Nanobody substitutions against ClpS

The target is the adaptor protein ClpS core domain-containing protein from Micromonosporaceae: MTIVWDDPVNLMSYVTWVFQKLFGYSKEKAEQLMMDVHTKGKAVVSTGARERMEMDANQLHGYGLWATVDRA

The starting nanobody, numbered sequentially along its chain, is: QVQLQESGGGLVQPGGSLRLSCAASGLDISYYMMGWFRQAPGKEREFVAMITSRGSYADYADSVKGRFTISRDNGKNTVYLQMDSLKPEDTAVYYCAALNRRAYNYRTPSSYDSWGQGTQVTVSS

The two are predicted to dock like this:
């Protein structure tokens, strides 16, 4: 799993946009994930093989987000 | 230059409590996920706890869950570890650390860029 973590810098609308851009999510799903980050401190934003999850985390790092990989 | 300085360690009886502090300078911890690790003699440094930049989420090693509480006061640039119900197996040097912005795993010591020098906690009757 790729997990995005809360941070004090990134606006909620920016985080929503990043999830749509990287993962092709609907605005509704991207907003749900962003709200989990904001209210729960984290969200699972993608799942799959470890190499894919590390690629996703690296892309999220490029947009300035905290992202880690966990097995579940 | 980044400095993390732990304090609050000492000798305590089993069942006792200690509160560790980690004061940071040269780094604004409000932008960082922070962790506590510990190292007993002859063992590898092991994950104890992690807290997110705003303190909205915390995670713990199973061995300390329910007994330890990580917290932060970003206004004081300080991270804390409240340790309750201490056991002899909690005896170790405790380190605080700041996570690398590009780390994939917060439980791994190699993922942390900045480390304190450690504070000794000894739990003995």
């Amino acid at each position: 799993m790729t997990i995005v973590w809360d941070d004090p810098v990134n606006l909620m609308s920016y985080v929503t946009w990043v999830f749509q851009k990287l993962f092709g999510y609907s605005k509704e799903k991207a907003e749900q994930l962003m709200m989990d980050v904001h209210t729960k401190g984290k969200a699972v934003v993608s799942t799959g093989a470890r190499e894919r999850m590390e690629m996703d985390a690296n892309q999220l790092h490029g947009y300035g987000l905290w992202a880690t990989v966990d097995r579940a | 230059q980044v400095q993390l300085q732990e304090s609050g360690g000492g000798l305590v009886q089993p069942g006792g409590s200690l509160r560790l502090s980690c004061a940071a300078s040269g780094l604004d911890i409000s932008y960082y996920m922070m962790g506590w690790f510990r190292q007993a003699p002859g063992k590898e440094r092991e994950f104890v706890a992690m807290i997110t930049s705003r303190g909205s989420y915390a995670d713990y090693a199973d061995s300390v869950k329910g007994r330890f509480t990580i917290s932060r006061d970003n206004g004081k640039n300080t991270v804390y570890l409240q340790m309750d119900s201490l056991k002899p197996e909690d005896t170790a040097v405790y380190y605080c650390a700041a996570l690398n912005r590009r780390a994939y795993n917060y439980r791994t010591p190699s993922s942390y860029d900045s480390w304190g020098q450690g504070t000794q906690v000894t739990v003995s009757s």

All structures and outcomes here come from computation, not from experiment.

The first mutant is R102Y/Y106V, in the nanobody's CDR3. R102 hydrogen-bonds to target N58 and lies against target H61, while Y106 rests on target W5. The mutant outperforms the starting design in silico and becomes the incumbent. Y102 keeps the H61 contact without the hydrogen bond, V106 still reaches W5, and binder R101 gains a bond to the target L65 backbone. A ring may suit the histidine, but neither substitution can be credited alone.

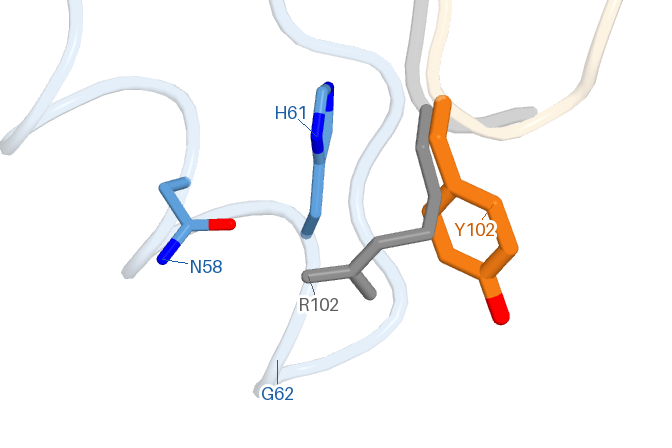
R102Y beside target N58, H61 and G62, with the old side chain gray, the new one orange and target residues blue. Here and below, any dashes link polar atoms that lie close in one sampled model; the description keeps to bonds found in a majority of the models.

Next comes R54K/R101W. In CDR2, R54 forms a salt bridge with target D6, touches P8 and hydrogen-bonds to the H38 backbone. In CDR3, R101 bonds to the backbone of target G64 and L65 and leans on W66. The pair underperforms the incumbent in silico by a wide margin. No reliable binding mode is predicted, so the loss cannot be traced to either site.

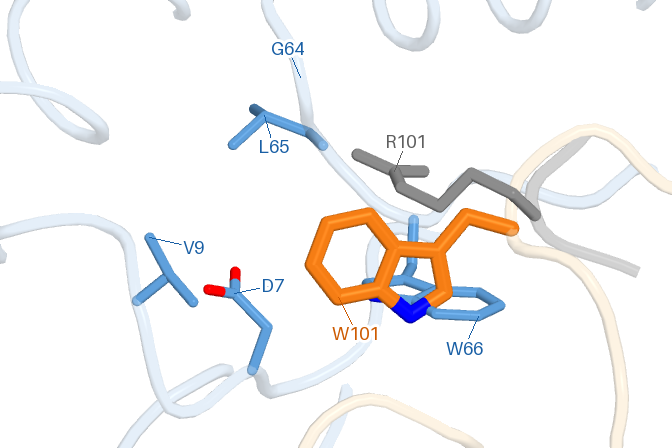
R101W overlaid on the earlier pose, with target D7, V9, G64, L65 and W66.

R101L changes only the arginine that bonds to the target's G64–L65 backbone. It falls far below the incumbent in silico. Leucine retains just the target W66 contact, and probably offers too little to replace the lost hydrogen bonds.

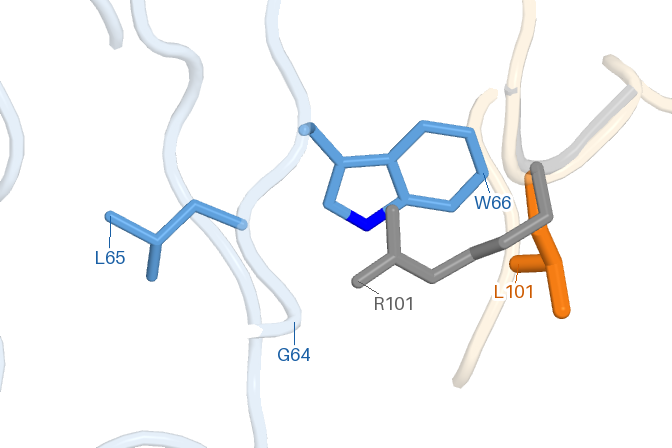
R101L with target G64, L65 and W66.

S56T adds a methyl group to a CDR2 serine that hydrogen-bonds to target D6. The computed result is level with the incumbent, which stays. T56 only grazes D6 and target residues H38 to G41, while binder R54 gains a bond to H38. The serine's hydrogen bond appears dispensable.

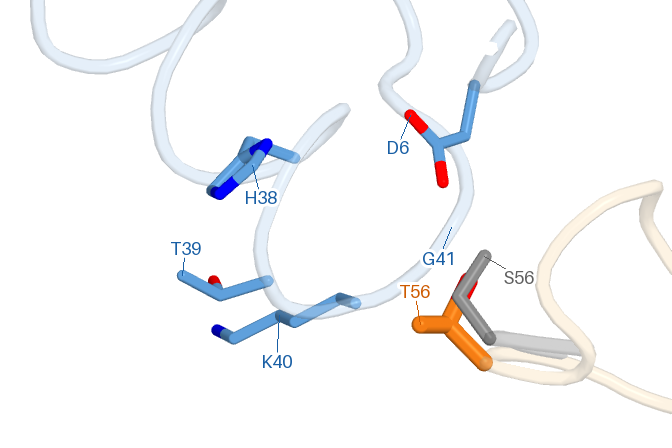
S56T with target D6, H38, T39, K40 and G41.

S53G/Y57V alters CDR2, where S53 skims target D6, D7 and P8, and Y57 lies against target W5, G41 and K42, hydrogen-bonding to the lysine. In silico, this mutant underperforms badly. G53 makes no consistent contact, and V57 keeps W5 and G41 but loses K42. The shorter reach at 57 may be responsible, as may a loop loosened by glycine.

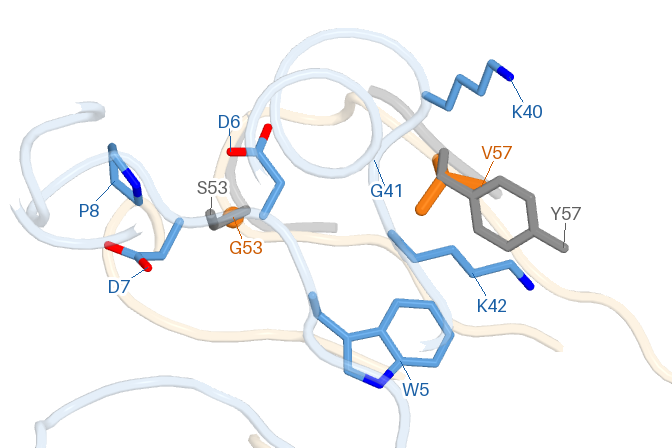
Y57V and S53G with target W5, D6, D7, P8, K40, G41 and K42.

S30F/Y57S replaces the same tyrosine along with a CDR1 serine that brushes target P8. It underperforms in silico. F30 settles against P8 as binder Y31 leaves it, and S57 retains only target G41. Losing the tyrosine's hold on target W5 and K42 plausibly outweighs any gain, though the effects are not separated.

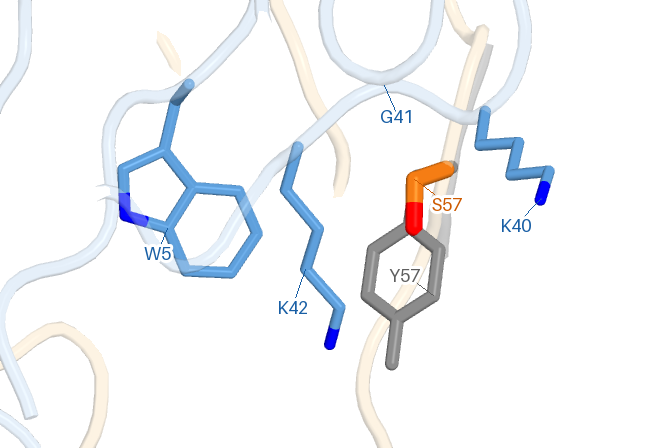
Y57S with target W5, K40, G41 and K42.

R101F puts an aromatic ring in place of the arginine bonded to target G64 and L65. The mutant outperforms the incumbent in silico and succeeds it. F101 spreads across target H61, G64, L65 and W66, and binder Y104 picks up contact with target E54 and a hydrogen bond to N58. A broad, flat side chain seems to cover this patch well enough to repay the lost backbone bonds, which leucine does not.

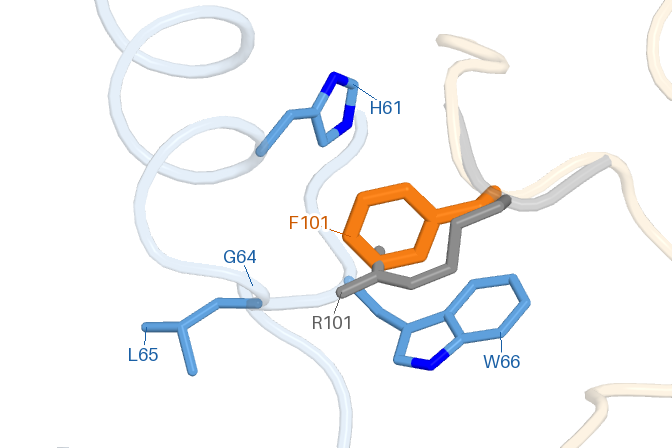
R101F with target H61, G64, L65 and W66.

F101P/A103R exchanges that ring and a CDR3 alanine lying just within reach of target H61, A67 and T68. The mutant heavily underperforms in silico. P101 touches only target W66, R103 remains peripheral, and binder Y32 and L99 lose W66 as S53 and Y102 meet it. Proline may both uncover the patch and distort the loop, but the arginine could contribute.

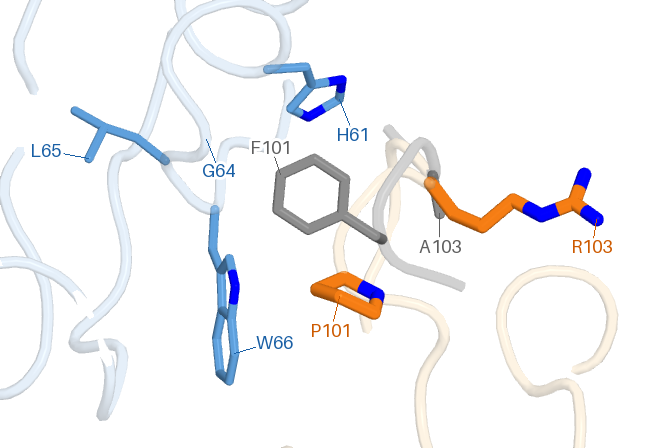
F101P and A103R with target H61, G64, L65 and W66.

Y102T changes the tyrosine resting on target H61. The incumbent outperforms this mutant in silico. Threonine scarcely reaches the histidine, and binder Y104 loses its target E54 contact and N58 bond. A larger side chain at 102 probably helps seat the neighboring stretch of CDR3.

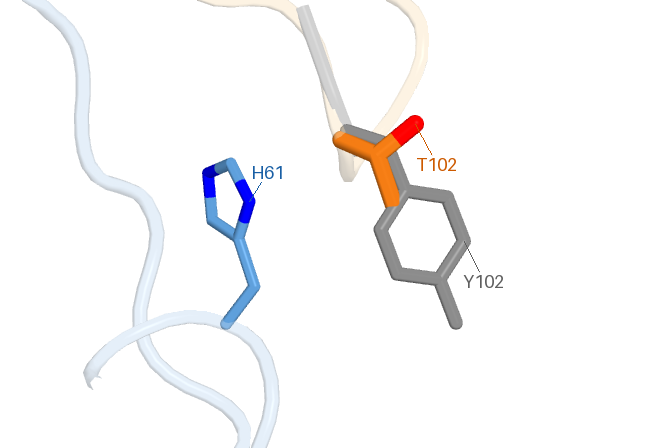
Y102T with target H61.

S56K/Y104L involves both CDR2 and CDR3. S56 bonds to target D6, while Y104 lies along the target helix at E54, A57, N58 and H61, bonds to N58 and pairs backbone to backbone with V69. This mutant outperforms in silico and is the new incumbent. K56 bonds to the target H38 backbone, and binder R54 trades that backbone bond for another to H38 while losing P8. L104 keeps E54 and the V69 pairing. Its reduced contact does not explain the gain, and neither substitution is isolated.

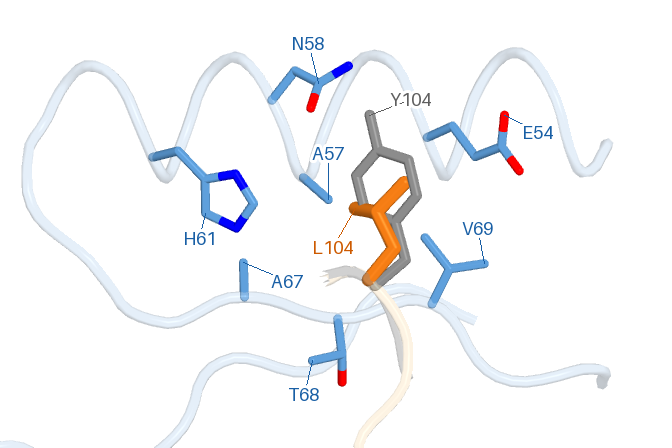
Y104L with target E54, A57, N58, H61, A67, T68 and V69.

In S30G/L99V, the serine at the edge of target P8 changes together with a CDR3 leucine that presses on target W66. Computed performance drops sharply, and the model finds no dependable placement for the nanobody. Valine may be too short for W66, or glycine may unsettle CDR1.

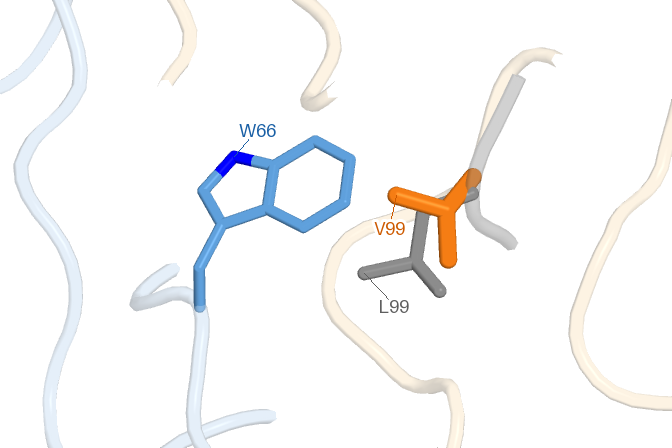
L99V overlaid on the earlier pose, with target W66.

S30G alone removes the side chain that lightly touches target P8. It matches the incumbent in silico and is not adopted. G30 stays just as marginal, which points to L99V as the main cause of the preceding loss.

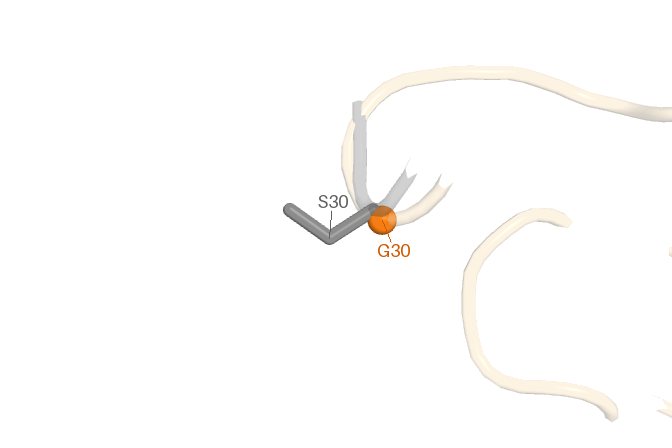
S30G, with no target residue near enough to draw.

Y57L/Y102D replaces the tyrosine on target W5 and K42 and the one on target H61. The mutant underperforms severely in silico. Its docking is too uncertain to assign contacts, but the result agrees with the earlier losses when either ring is removed.

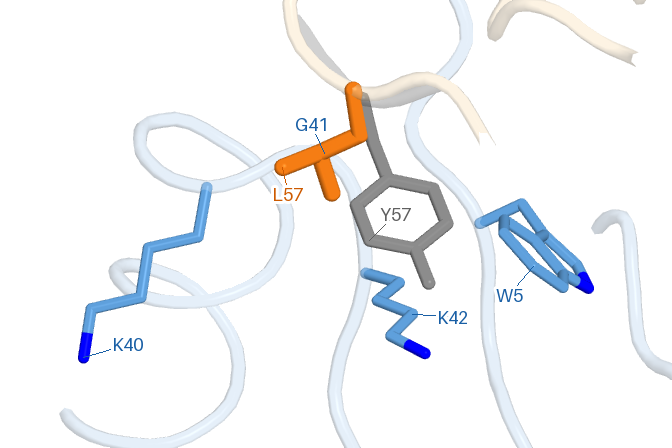
Y57L overlaid on the earlier pose, with target W5, K40, G41 and K42.

R54H/A103Y changes the arginine linked to target D6 and H38, and the alanine near target H61, A67 and T68. In silico it trails far behind the incumbent, with no trustworthy complex predicted. Histidine, shorter and mostly neutral, is unlikely to preserve the salt bridge, and tyrosine may crowd position 103.

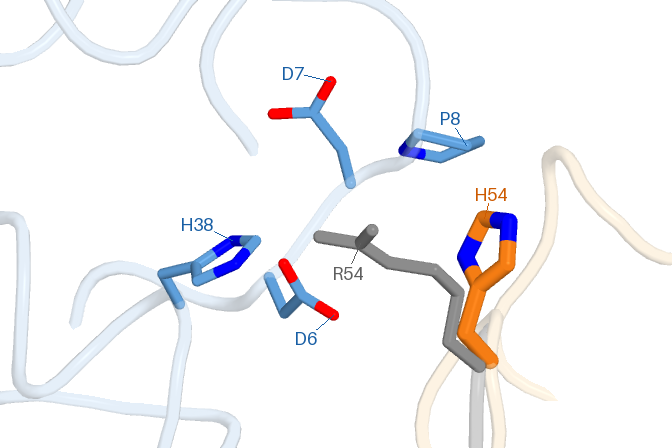
R54H overlaid on the earlier pose, with target D6, D7, P8 and H38.

T52L/F101W enlarges a CDR2 threonine against target W5 and the ring spanning target H61, G64, L65 and W66. The pair underperforms greatly in silico and gives no settled arrangement. Either site could be overfilled. Both mutants carrying tryptophan at 101 fare poorly, although each has another substitution.

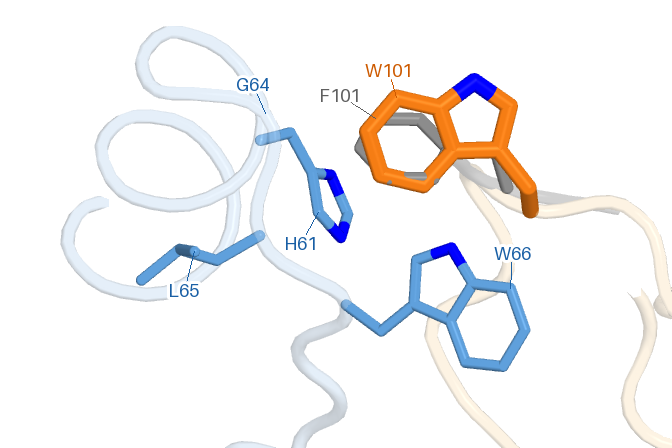
F101W with target H61, G64, L65 and W66.

Y31L/K56T swaps a CDR1 tyrosine on target P8 and V9 and the lysine bonded to the target H38 backbone. The mutant performs on a par with the incumbent in silico, and the incumbent is kept. L31 makes only glancing contact, T56 bonds to target D6, and binder R54 regains the H38 backbone. Both positions look tolerant, unless their effects cancel.

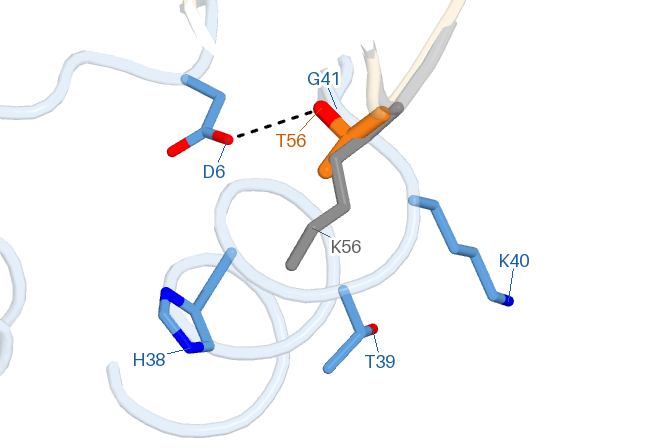
K56T with target D6, H38, T39, K40 and G41.

S53D introduces a charge at the serine bordering target D6, D7 and P8. On its own it underperforms by a large margin in silico, leaving the binding mode unresolved. Repulsion from the target's neighboring aspartates is a likely reason.

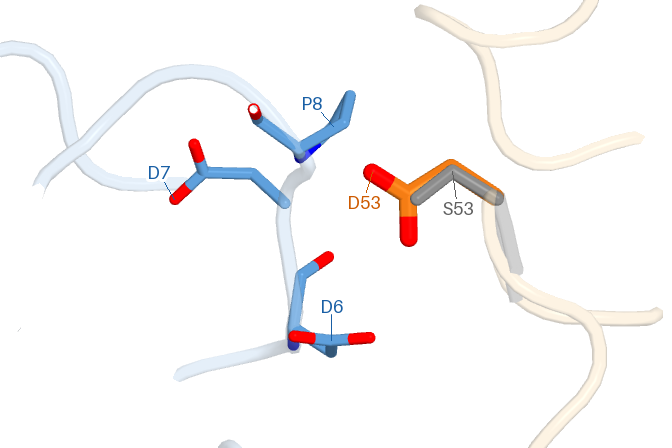
S53D overlaid on the earlier pose, with target D6, D7 and P8.

V106I lengthens the CDR3 valine that touches target W5. There is little difference in silico, so valine stays. I106 keeps the contact while binder M50 loses it, suggesting that the added bulk only redistributes packing around the tryptophan.

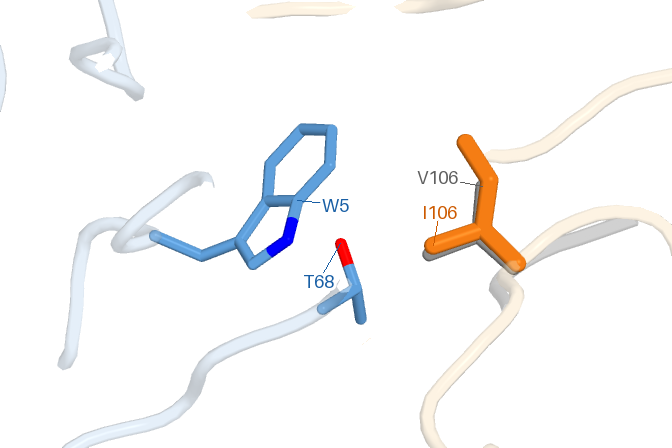
V106I with target W5 and T68.

F101R returns arginine to the position covering target H61, G64, L65 and W66. The reversion underperforms in silico. The backbone bonds to G64 and L65 come back, but the H61 contact goes, and binder L104 loses target E54. The ring's coverage again appears to be worth more than those bonds.

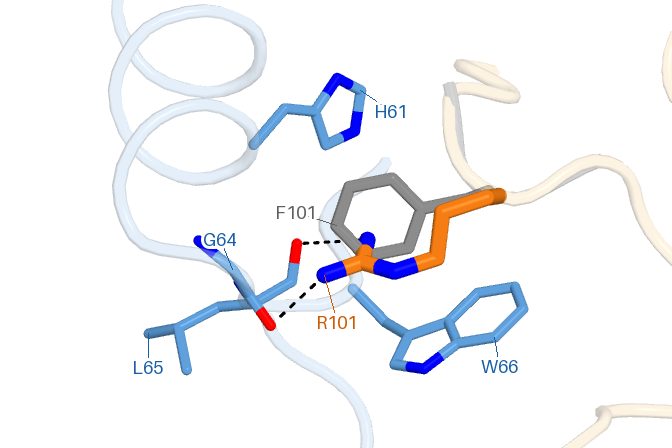
F101R with target H61, G64, L65 and W66.

The best design overall is S56K/R101F/R102Y/Y104L/Y106V, which far outperforms the start in silico and has a confidently predicted interface: QVQLQESGGGLVQPGGSLRLSCAASGLDISYYMMGWFRQAPGKEREFVAMITSRGKYADYADSVKGRFTISRDNGKNTVYLQMDSLKPEDTAVYYCAALNFYALNVRTPSSYDSWGQGTQVTVSS

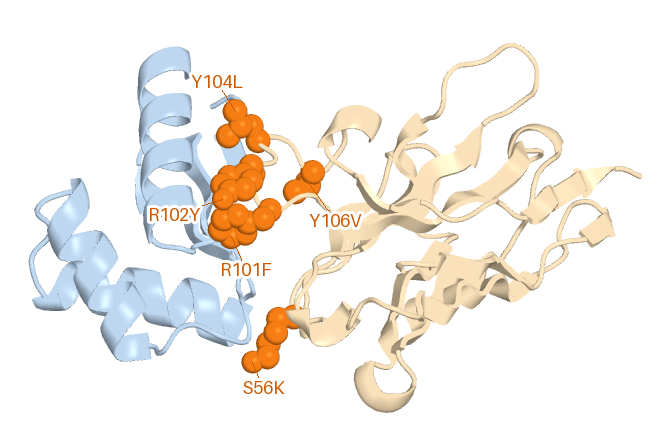
The final complex, with the target pale blue, the nanobody pale orange and side chains that differ from the start as orange spheres.

The predictions favor a binder that encloses the target's W5 and W66 in mostly hydrophobic side chains. Binder M33, M50, T52, Y57 and V106 surround W5, while Y32, M33, L99 and F101 meet W66. The clearest preferences are phenylalanine at 101, tyrosine over threonine at 102 against target H61, and leucine over valine at 99. Binder L104 holds a backbone pairing with target V69 that needs no aromatic side chain. Paired substitutions suggest keeping tyrosine at 57 for target W5 and K42, and arginine at 54 for target D6 and H38.

Binder positions 30, 31, 56 and 106 appear to allow some variation. The models disfavor aspartate at 53 beside the target's acidic loop, and leucine at 101. With less certainty, they also count against proline or tryptophan at 101 and added bulk at 52 or 103.